# Mutating a nanobody against a receiver domain protein

The target was the cyclic-phosphate processing Receiver domain-containing protein.

Target sequence: MIMGYQLFLDDIRYPSKYYSTEMVLCRSYDEAVKYVEEHGIPEFISFDHDLGDTSDNEKTGYSFAKFLIDYMIDNGISTEFKYNIHSSNPVGADNIDSYLKAGFKYLRENM

Starting nanobody, numbered sequentially along the chain: QVQLVESGGGLVQAGGSLRLSCAASRSGVYFLAVGWYRQAPGKQRELVADILNDGSTEYADSVKGRFTIARDNAKNTAYLQMNSLKPEDTAVYYCNAVLTDGEVELLWGQGTQVTVSS

The two are predicted to dock like this:
Amino acid sequence: MIMGYQLFLDDIRYPSKYYSTEMVLCRSYDEAVKYVEEHGIPEFISFDHDLGDTSDNEKTGYSFAKFLIDYMIDNGISTEFKYNIHSSNPVGADNIDSYLKAGFKYLRENM
Amino acid sequence: QVQLVESGGGLVQAGGSLRLSCAASRSGVYFLAVGWYRQAPGKQRELVADILNDGSTEYADSVKGRFTIARDNAKNTAYLQMNSLKPEDTAVYYCNAVLTDGEVELLWGQGTQVTVSS
Repeated sequence: MIMGYQLFLDDIRYPSKYYSTEMVLCRSYDEAVKYVEEHGIPEFISFDHDLGDTSDNEKTGYSFAKFLIDYMIDNGISTEFKYNIHSSNPVGADNIDSYLKAGFKYLRENM
Repeated sequence: QVQLVESGGGLVQAGGSLRLSCAASRSGVYFLAVGWYRQAPGKQRELVADILNDGSTEYADSVKGRFTIARDNAKNTAYLQMNSLKPEDTAVYYCNAVLTDGEVELLWGQGTQVTVSS
């Protein structure tokens, strides 16, 4: 089991462009979900919004933010992770930020 | 303060339709996101459908093509149209929303039973 880690979610870019620390790179929603299910909630996440999913059920960085809050609620985890949003999509970035803030408030108040 | 008011559940035969509604209990709030989760006995809660303030939607694979989520911002209400219902859709359906009136808050509804008989 990995003791604390940092996750970078982006379908194209590399964490070294933004961070000097070593990070786990996930190229898709599915890859990131599997990693969290296997290793737990990271200490830090850098989100992109647009993940290049061309399916008719598109998954984005917002989808992953929702998964993380659901996972924390379902597993009784109240320790908040730190995050940044490195997306160039300002609407997507605002939605991720708002969802995580609301989710963390819920966890503090109900867990 | 604000509560989510749910309606529209019940008993229906397989192949039938139901429409769920979820409304904020007070004016002056705005849905940033609203949707439904469901939980059947002995199973984990799962996302069914979600709609964002920009109109983008997400669906569980098991309901895509049969369920449609929509929002009416003027009424602060979301709707889940459930068509071609199957016994596997039997569950308690919970409205879940992120609301804002300057500060964001995540809320859950009390849940509504949907039972699909064969």

Nothing here was measured in a lab: all structures and binding effects were predicted by computer.

Trial 1. N53R put arginine in place of the binder's Asn53, a CDR2 residue that only grazed target Asn95. The substitution sharply reduced predicted affinity. The variant could not be placed reliably on the target, so the cause was uncertain, though a long, charged side chain may have been hard to accommodate here.

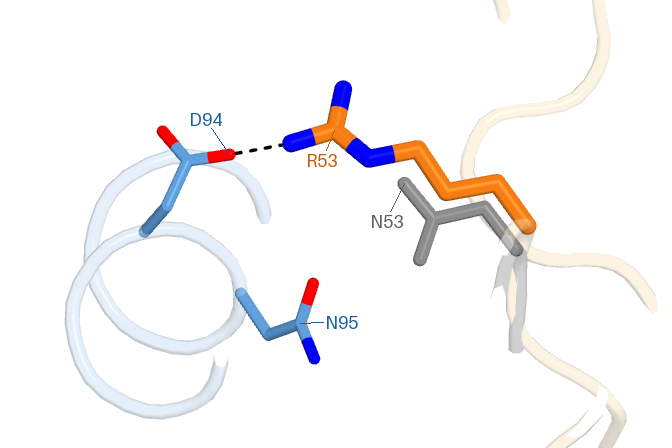
N53R near target Asp94 and Asn95, with the old side chain in gray, the new one in orange and target residues in blue. Only one of the repeated predictions is pictured each time, with dashes for its possible hydrogen bonds; the text goes by what most predictions agree on, which may be fewer bonds.

Trial 2. Y59W replaced the binder's Tyr59 in CDR2, which made a backbone hydrogen bond to target Asn57. The computed effect on binding was a large improvement, and this became the running best. Tryptophan kept the backbone bond and also packed against target Asp56 and Asn57, suggesting that its broader ring covered this loop better.

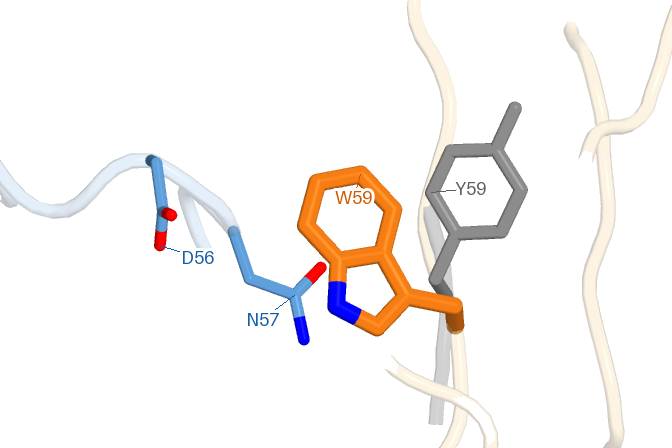
Y59W beside target Asp56 and Asn57.

Trial 3. V104L lengthened the binder's Val104 in CDR3, which rested on target Lys101 and Ala102. The change decreased predicted affinity and was dropped. Leucine touched target Ser98 and Ala102, and binder Glu103 and Glu105 gained salt bridges to target Lys105. However, binder Asn53 lost a hydrogen bond to target Asn95, and binder Trp59 left target Asp56. The extra bulk may have shifted the whole interface.

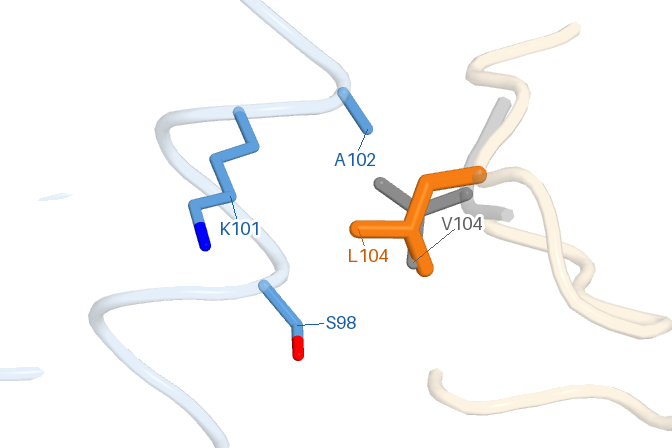
V104L with target Ser98, Lys101 and Ala102.

Trial 4. L106M changed the binder's Leu106, a CDR3 residue lying against Tyr99, Ala102 and Tyr106 on a target helix. The modelled outcome was a gain in binding, so the mutation joined the running best. Methionine kept those contacts and also reached target Ile69 and Gly103. Its flexible, unbranched chain probably fitted this hydrophobic patch more closely.

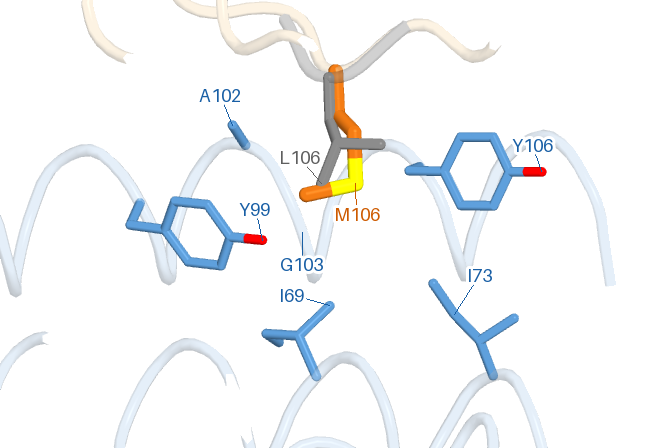
L106M among target Ile69, Ile73, Tyr99, Ala102, Gly103 and Tyr106.

Trial 5. D50N, L52I and V104T came together. In the binder, Asp50 had formed a salt bridge with target Lys66, Leu52 had touched target Tyr62, and Val104 had met target Lys101 and Ala102. Incorporating all three was predicted to reduce affinity greatly, and none was kept. No dependable complex emerged. Losing the charge pair was a plausible cause, but so were the altered branching at 52 and the added polarity at 104.

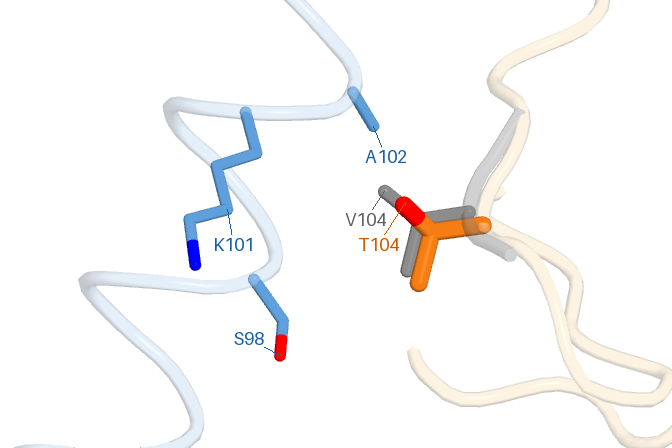
V104T laid onto the earlier design's pose, near target Ser98, Lys101 and Ala102.

Trial 6. W59L replaced the binder's Trp59, which covered target Asp56 and Asn57. Carrying leucine, the binder formed a weaker predicted interaction than the running best, so tryptophan stayed. The backbone bond survived, but the loop packing vanished, as did binder Lys64's salt bridge to target Asp56 and binder Glu58's packing against target Ser63. A new hydrogen bond from binder Asp50 to target Tyr62 apparently did not compensate.

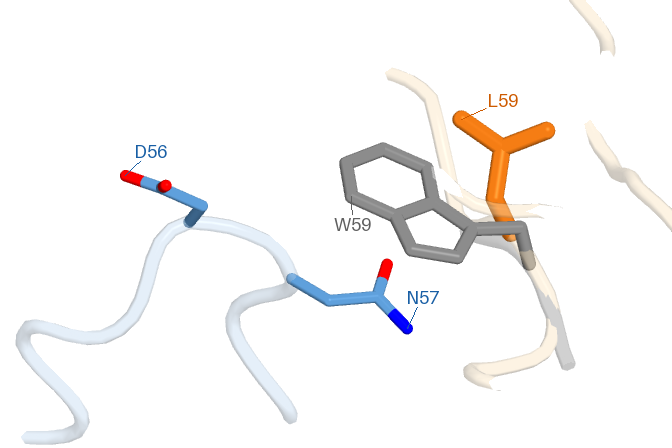
W59L beside target Asp56 and Asn57.

Trial 7. W59R put a positive charge where the binder's Trp59 met target Asp56 and Asn57. The substitution reduced computed affinity and was discarded. Arginine kept only the backbone bond and made no salt bridge to the nearby aspartate, although binder Asp50 again bonded to target Tyr62. Charge seemed a poor replacement for the ring's broad surface.

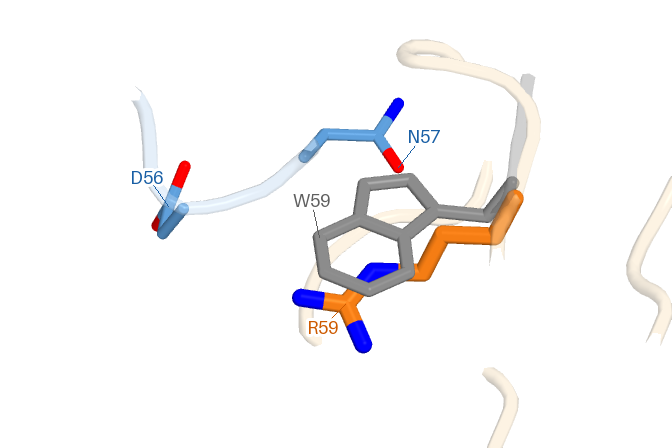
W59R beside target Asp56 and Asn57.

Trial 8. L32I in CDR1 was combined with S56R and E58N in CDR2. The binder's Leu32 had only brushed target Asn95 and Ser98, and its Ser56 had no consistent partner. Its Glu58 had formed salt bridges with target Lys59 and Lys66 and a hydrogen bond with target Ser63. Judged against the running best, the predicted effect was an improvement, and all three were carried forward. On the binder, Ile32 now rested on target Ser98, Arg56 paired with target Asp50 and Glu58, and Asn58 hydrogen-bonded to target Asn57 and the backbone of target Glu58. Binder Tyr37 also gained a hydrogen bond to target Lys66. Together these apparently outweighed the lost contacts, but no single mutation could be credited.

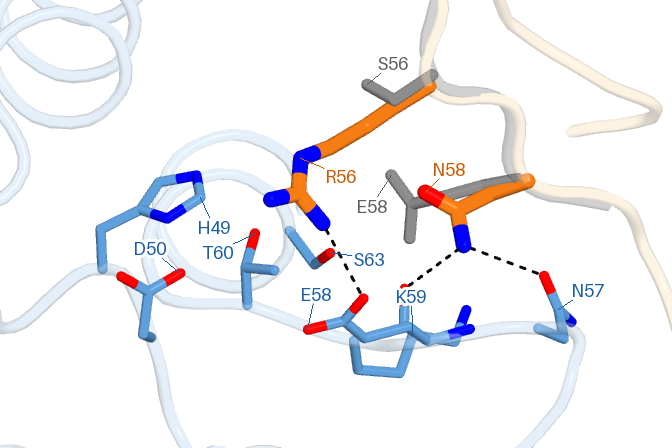
E58N and S56R near target Asp50, Asn57, Glu58, Lys59 and Ser63.

Trial 9. L52Y replaced the binder's Leu52 in CDR2, which sat against target Tyr62 and Asn95. The change steeply decreased predicted affinity, so leucine remained. Tyrosine still touched target Tyr62 and added a hydrogen bond to target Ser63, but it left target Asn95, and binder Arg56 lost its salt bridge to target Glu58. The ring may have been too bulky to sit where leucine did.

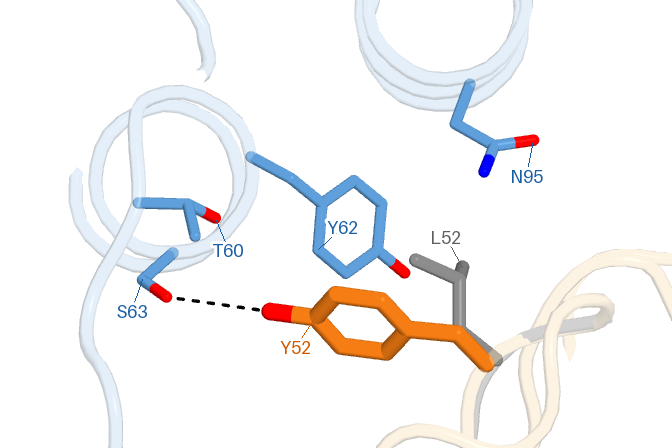
L52Y among target Thr60, Tyr62, Ser63 and Asn95.

Trial 10. I32L, W59Y and M106S altered all three CDRs. The binder's Ile32 had touched target Ser98, its Trp59 target Asp56 and Asn57, and its Met106 target Tyr99, Ala102, Gly103 and Tyr106. The computed binding outcome was a heavy loss, leaving the running best unchanged. The variant had no trustworthy placement. Smaller side chains at 59 and 106 may have stripped packing from two separate patches, though their effects could not be separated here.

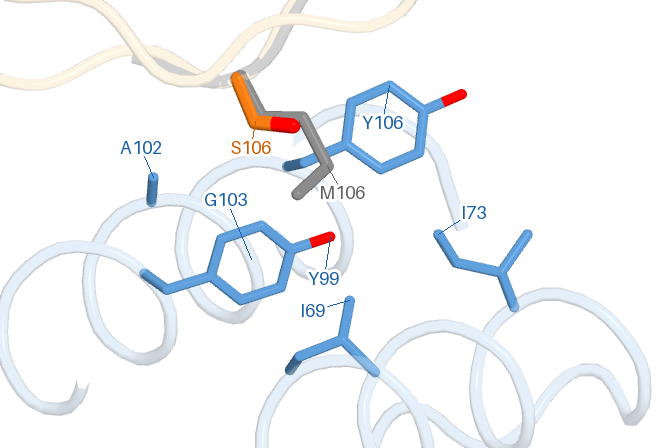
M106S laid onto the earlier design's pose, near target Tyr99, Ala102, Gly103 and Tyr106.

Trial 11. D54Y changed the binder's Asp54 in CDR2, which made only glancing contact with target Val91 and Asn95. Incorporating tyrosine was predicted to cut affinity severely, and it was not kept. With no reliable bound structure, contacts could not explain the result. The added bulk or the missing charge might have mattered.

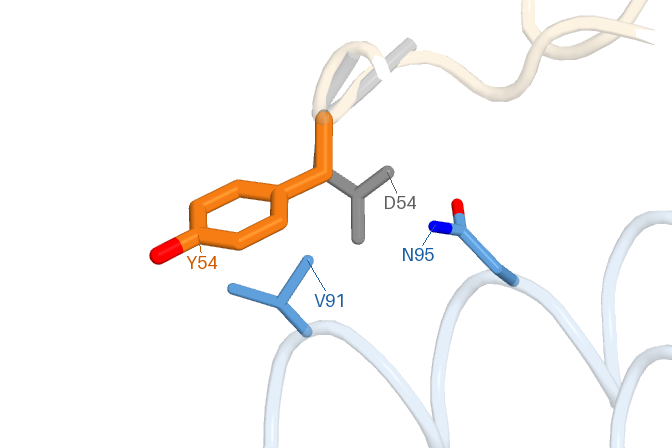
D54Y laid onto the earlier design's pose, near target Val91 and Asn95.

Trial 12. W59Y alone restored the starting residue where the binder's Trp59 lay on target Asp56 and Asn57. Carrying it, the binder formed a much weaker modelled interaction, so tryptophan was retained. Tyrosine made only the backbone bond. Binder Asn58 lost its hydrogen bonds to the target loop, and binder Lys64 traded its salt bridge to target Asp56 for contact with target Asn57. The larger ring thus seemed to support neighbouring interactions too.

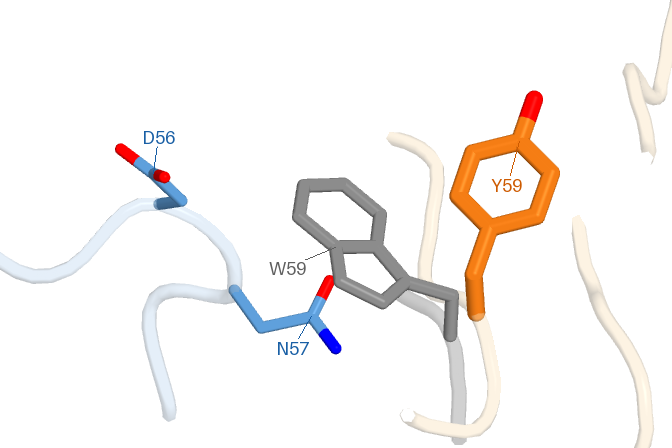
W59Y beside target Asp56 and Asn57.

Trial 13. E105I removed the charge of the binder's Glu105, a CDR3 residue that skimmed target Ala102. The substitution was roughly neutral for predicted affinity and was not adopted. Isoleucine packed against target Lys105, which also gained a salt bridge from binder Glu103, while binder Val104 lost touch with target Lys101 and Ala102. These gains and losses may have cancelled.

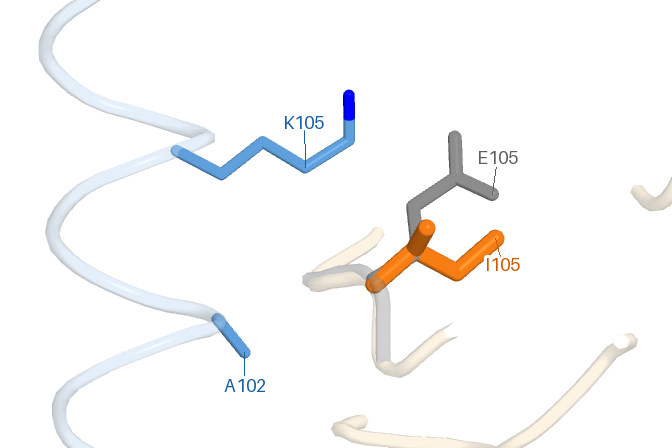
E105I with target Ala102 and Lys105.

Trial 14. R56G removed the side chain of the binder's Arg56, which formed salt bridges with target Asp50 and Glu58. The computed effect on binding was about neutral, and the running best kept arginine. Glycine made no lasting contact, while binder Asn58 gained a hydrogen bond to target Ser63. The salt bridges were perhaps worth little overall, as often happens when charges must shed water to pair.

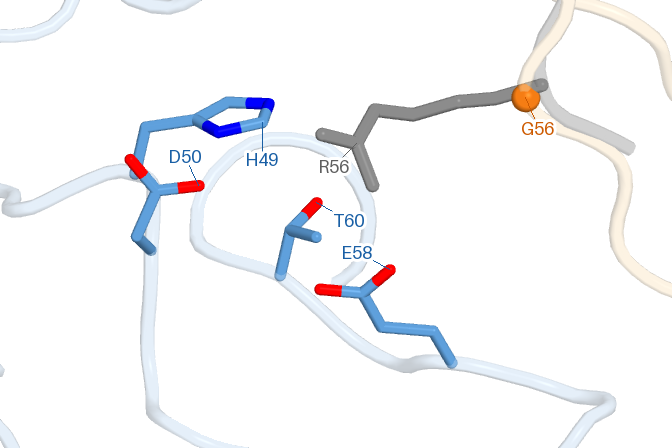
R56G near target His49, Asp50, Glu58 and Thr60.

Trial 15. W59I placed a branched aliphatic side chain where the binder's Trp59 contacted target Asp56 and Asn57. The change greatly decreased predicted affinity and was dropped. Isoleucine preserved only the backbone bond. Binder Asn58 lost its bond to the backbone of target Glu58, and binder Lys64 its salt bridge to target Asp56. Hydrophobicity without tryptophan's size and shape appeared insufficient.

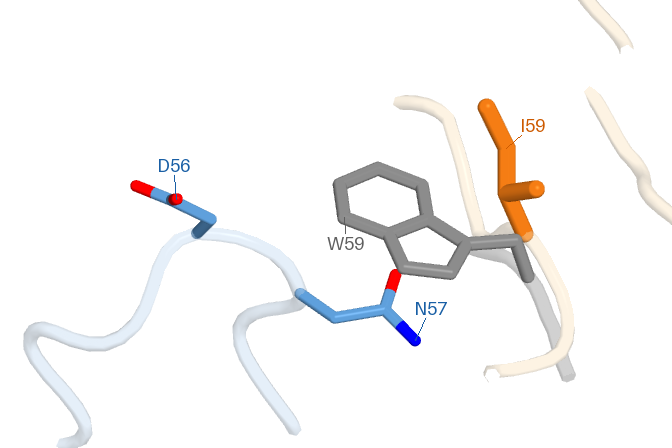
W59I beside target Asp56 and Asn57.

Trial 16. D50G, N53W and R56L all fell in CDR2. The binder's Asp50 had paired with target Lys66, its Asn53 had hydrogen-bonded to target Asn95, and its Arg56 had paired with target Asp50 and Glu58. The predicted binding outcome was a large loss, and the set was discarded. No convincing bound arrangement was found. Because removing Arg56 alone had mattered little, the changes at 50 and 53 were the likelier causes, though neither was isolated.

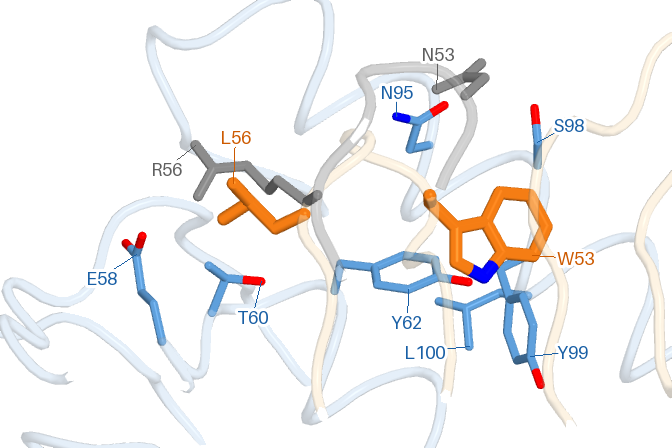
N53W and R56L laid onto the earlier design's pose, near target Glu58, Tyr62, Asn95 and Tyr99.

The best design overall came from trial 8 and carried L32I, S56R, E58N, Y59W and L106M. It was predicted to bind far better than the starting nanobody, and its interface was modelled with confidence.

Final sequence: QVQLVESGGGLVQAGGSLRLSCAASRSGVYFIAVGWYRQAPGKQRELVADILNDGRTNWADSVKGRFTIARDNAKNTAYLQMNSLKPEDTAVYYCNAVLTDGEVEMLWGQGTQVTVSS

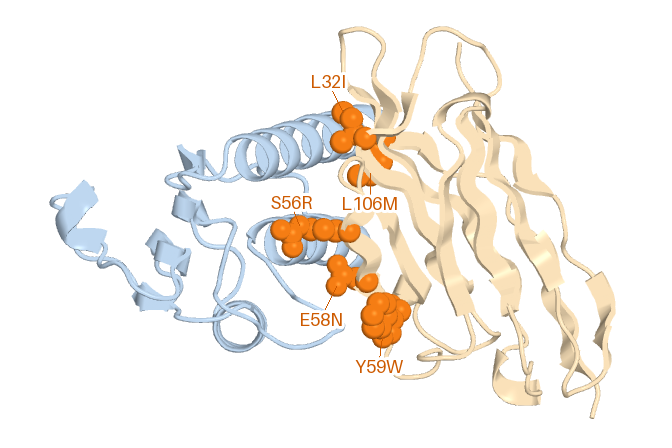
The final complex, with the target in pale blue, the binder in pale orange and side chains that differ from the start as orange spheres.

The predictions favored close packing on two patches of this target. At the target's Asp56 and Asn57 loop, binder position 59 did best with tryptophan, which beat tyrosine, leucine, isoleucine and arginine. On the target helix bearing Tyr99, Ala102 and Tyr106, binder position 106 preferred flexible methionine to leucine. Binder Val98, Val104 and Trp108 shared that helix, with compact valine favored over leucine at 104.

Elsewhere, the favored design matched the target's charges and polar groups. Binder Asp50 paired with target Lys66, while the framework residues Tyr37, Arg45 and Lys64 engaged target Asp70, Asp74 and Asp56, respectively, although none of these was tested alone. Binder Ile32, Arg56 and Asn58 helped as a group, but the arginine appeared dispensable, and position 105 tolerated isoleucine.

The predictions argued against bulky replacements for binder Leu52, Asn53 and Asp54, near target Asn95, even where the original residue hardly touched the target. They also gave little reason to chase an extra salt bridge or hydrogen bond at the expense of existing packing.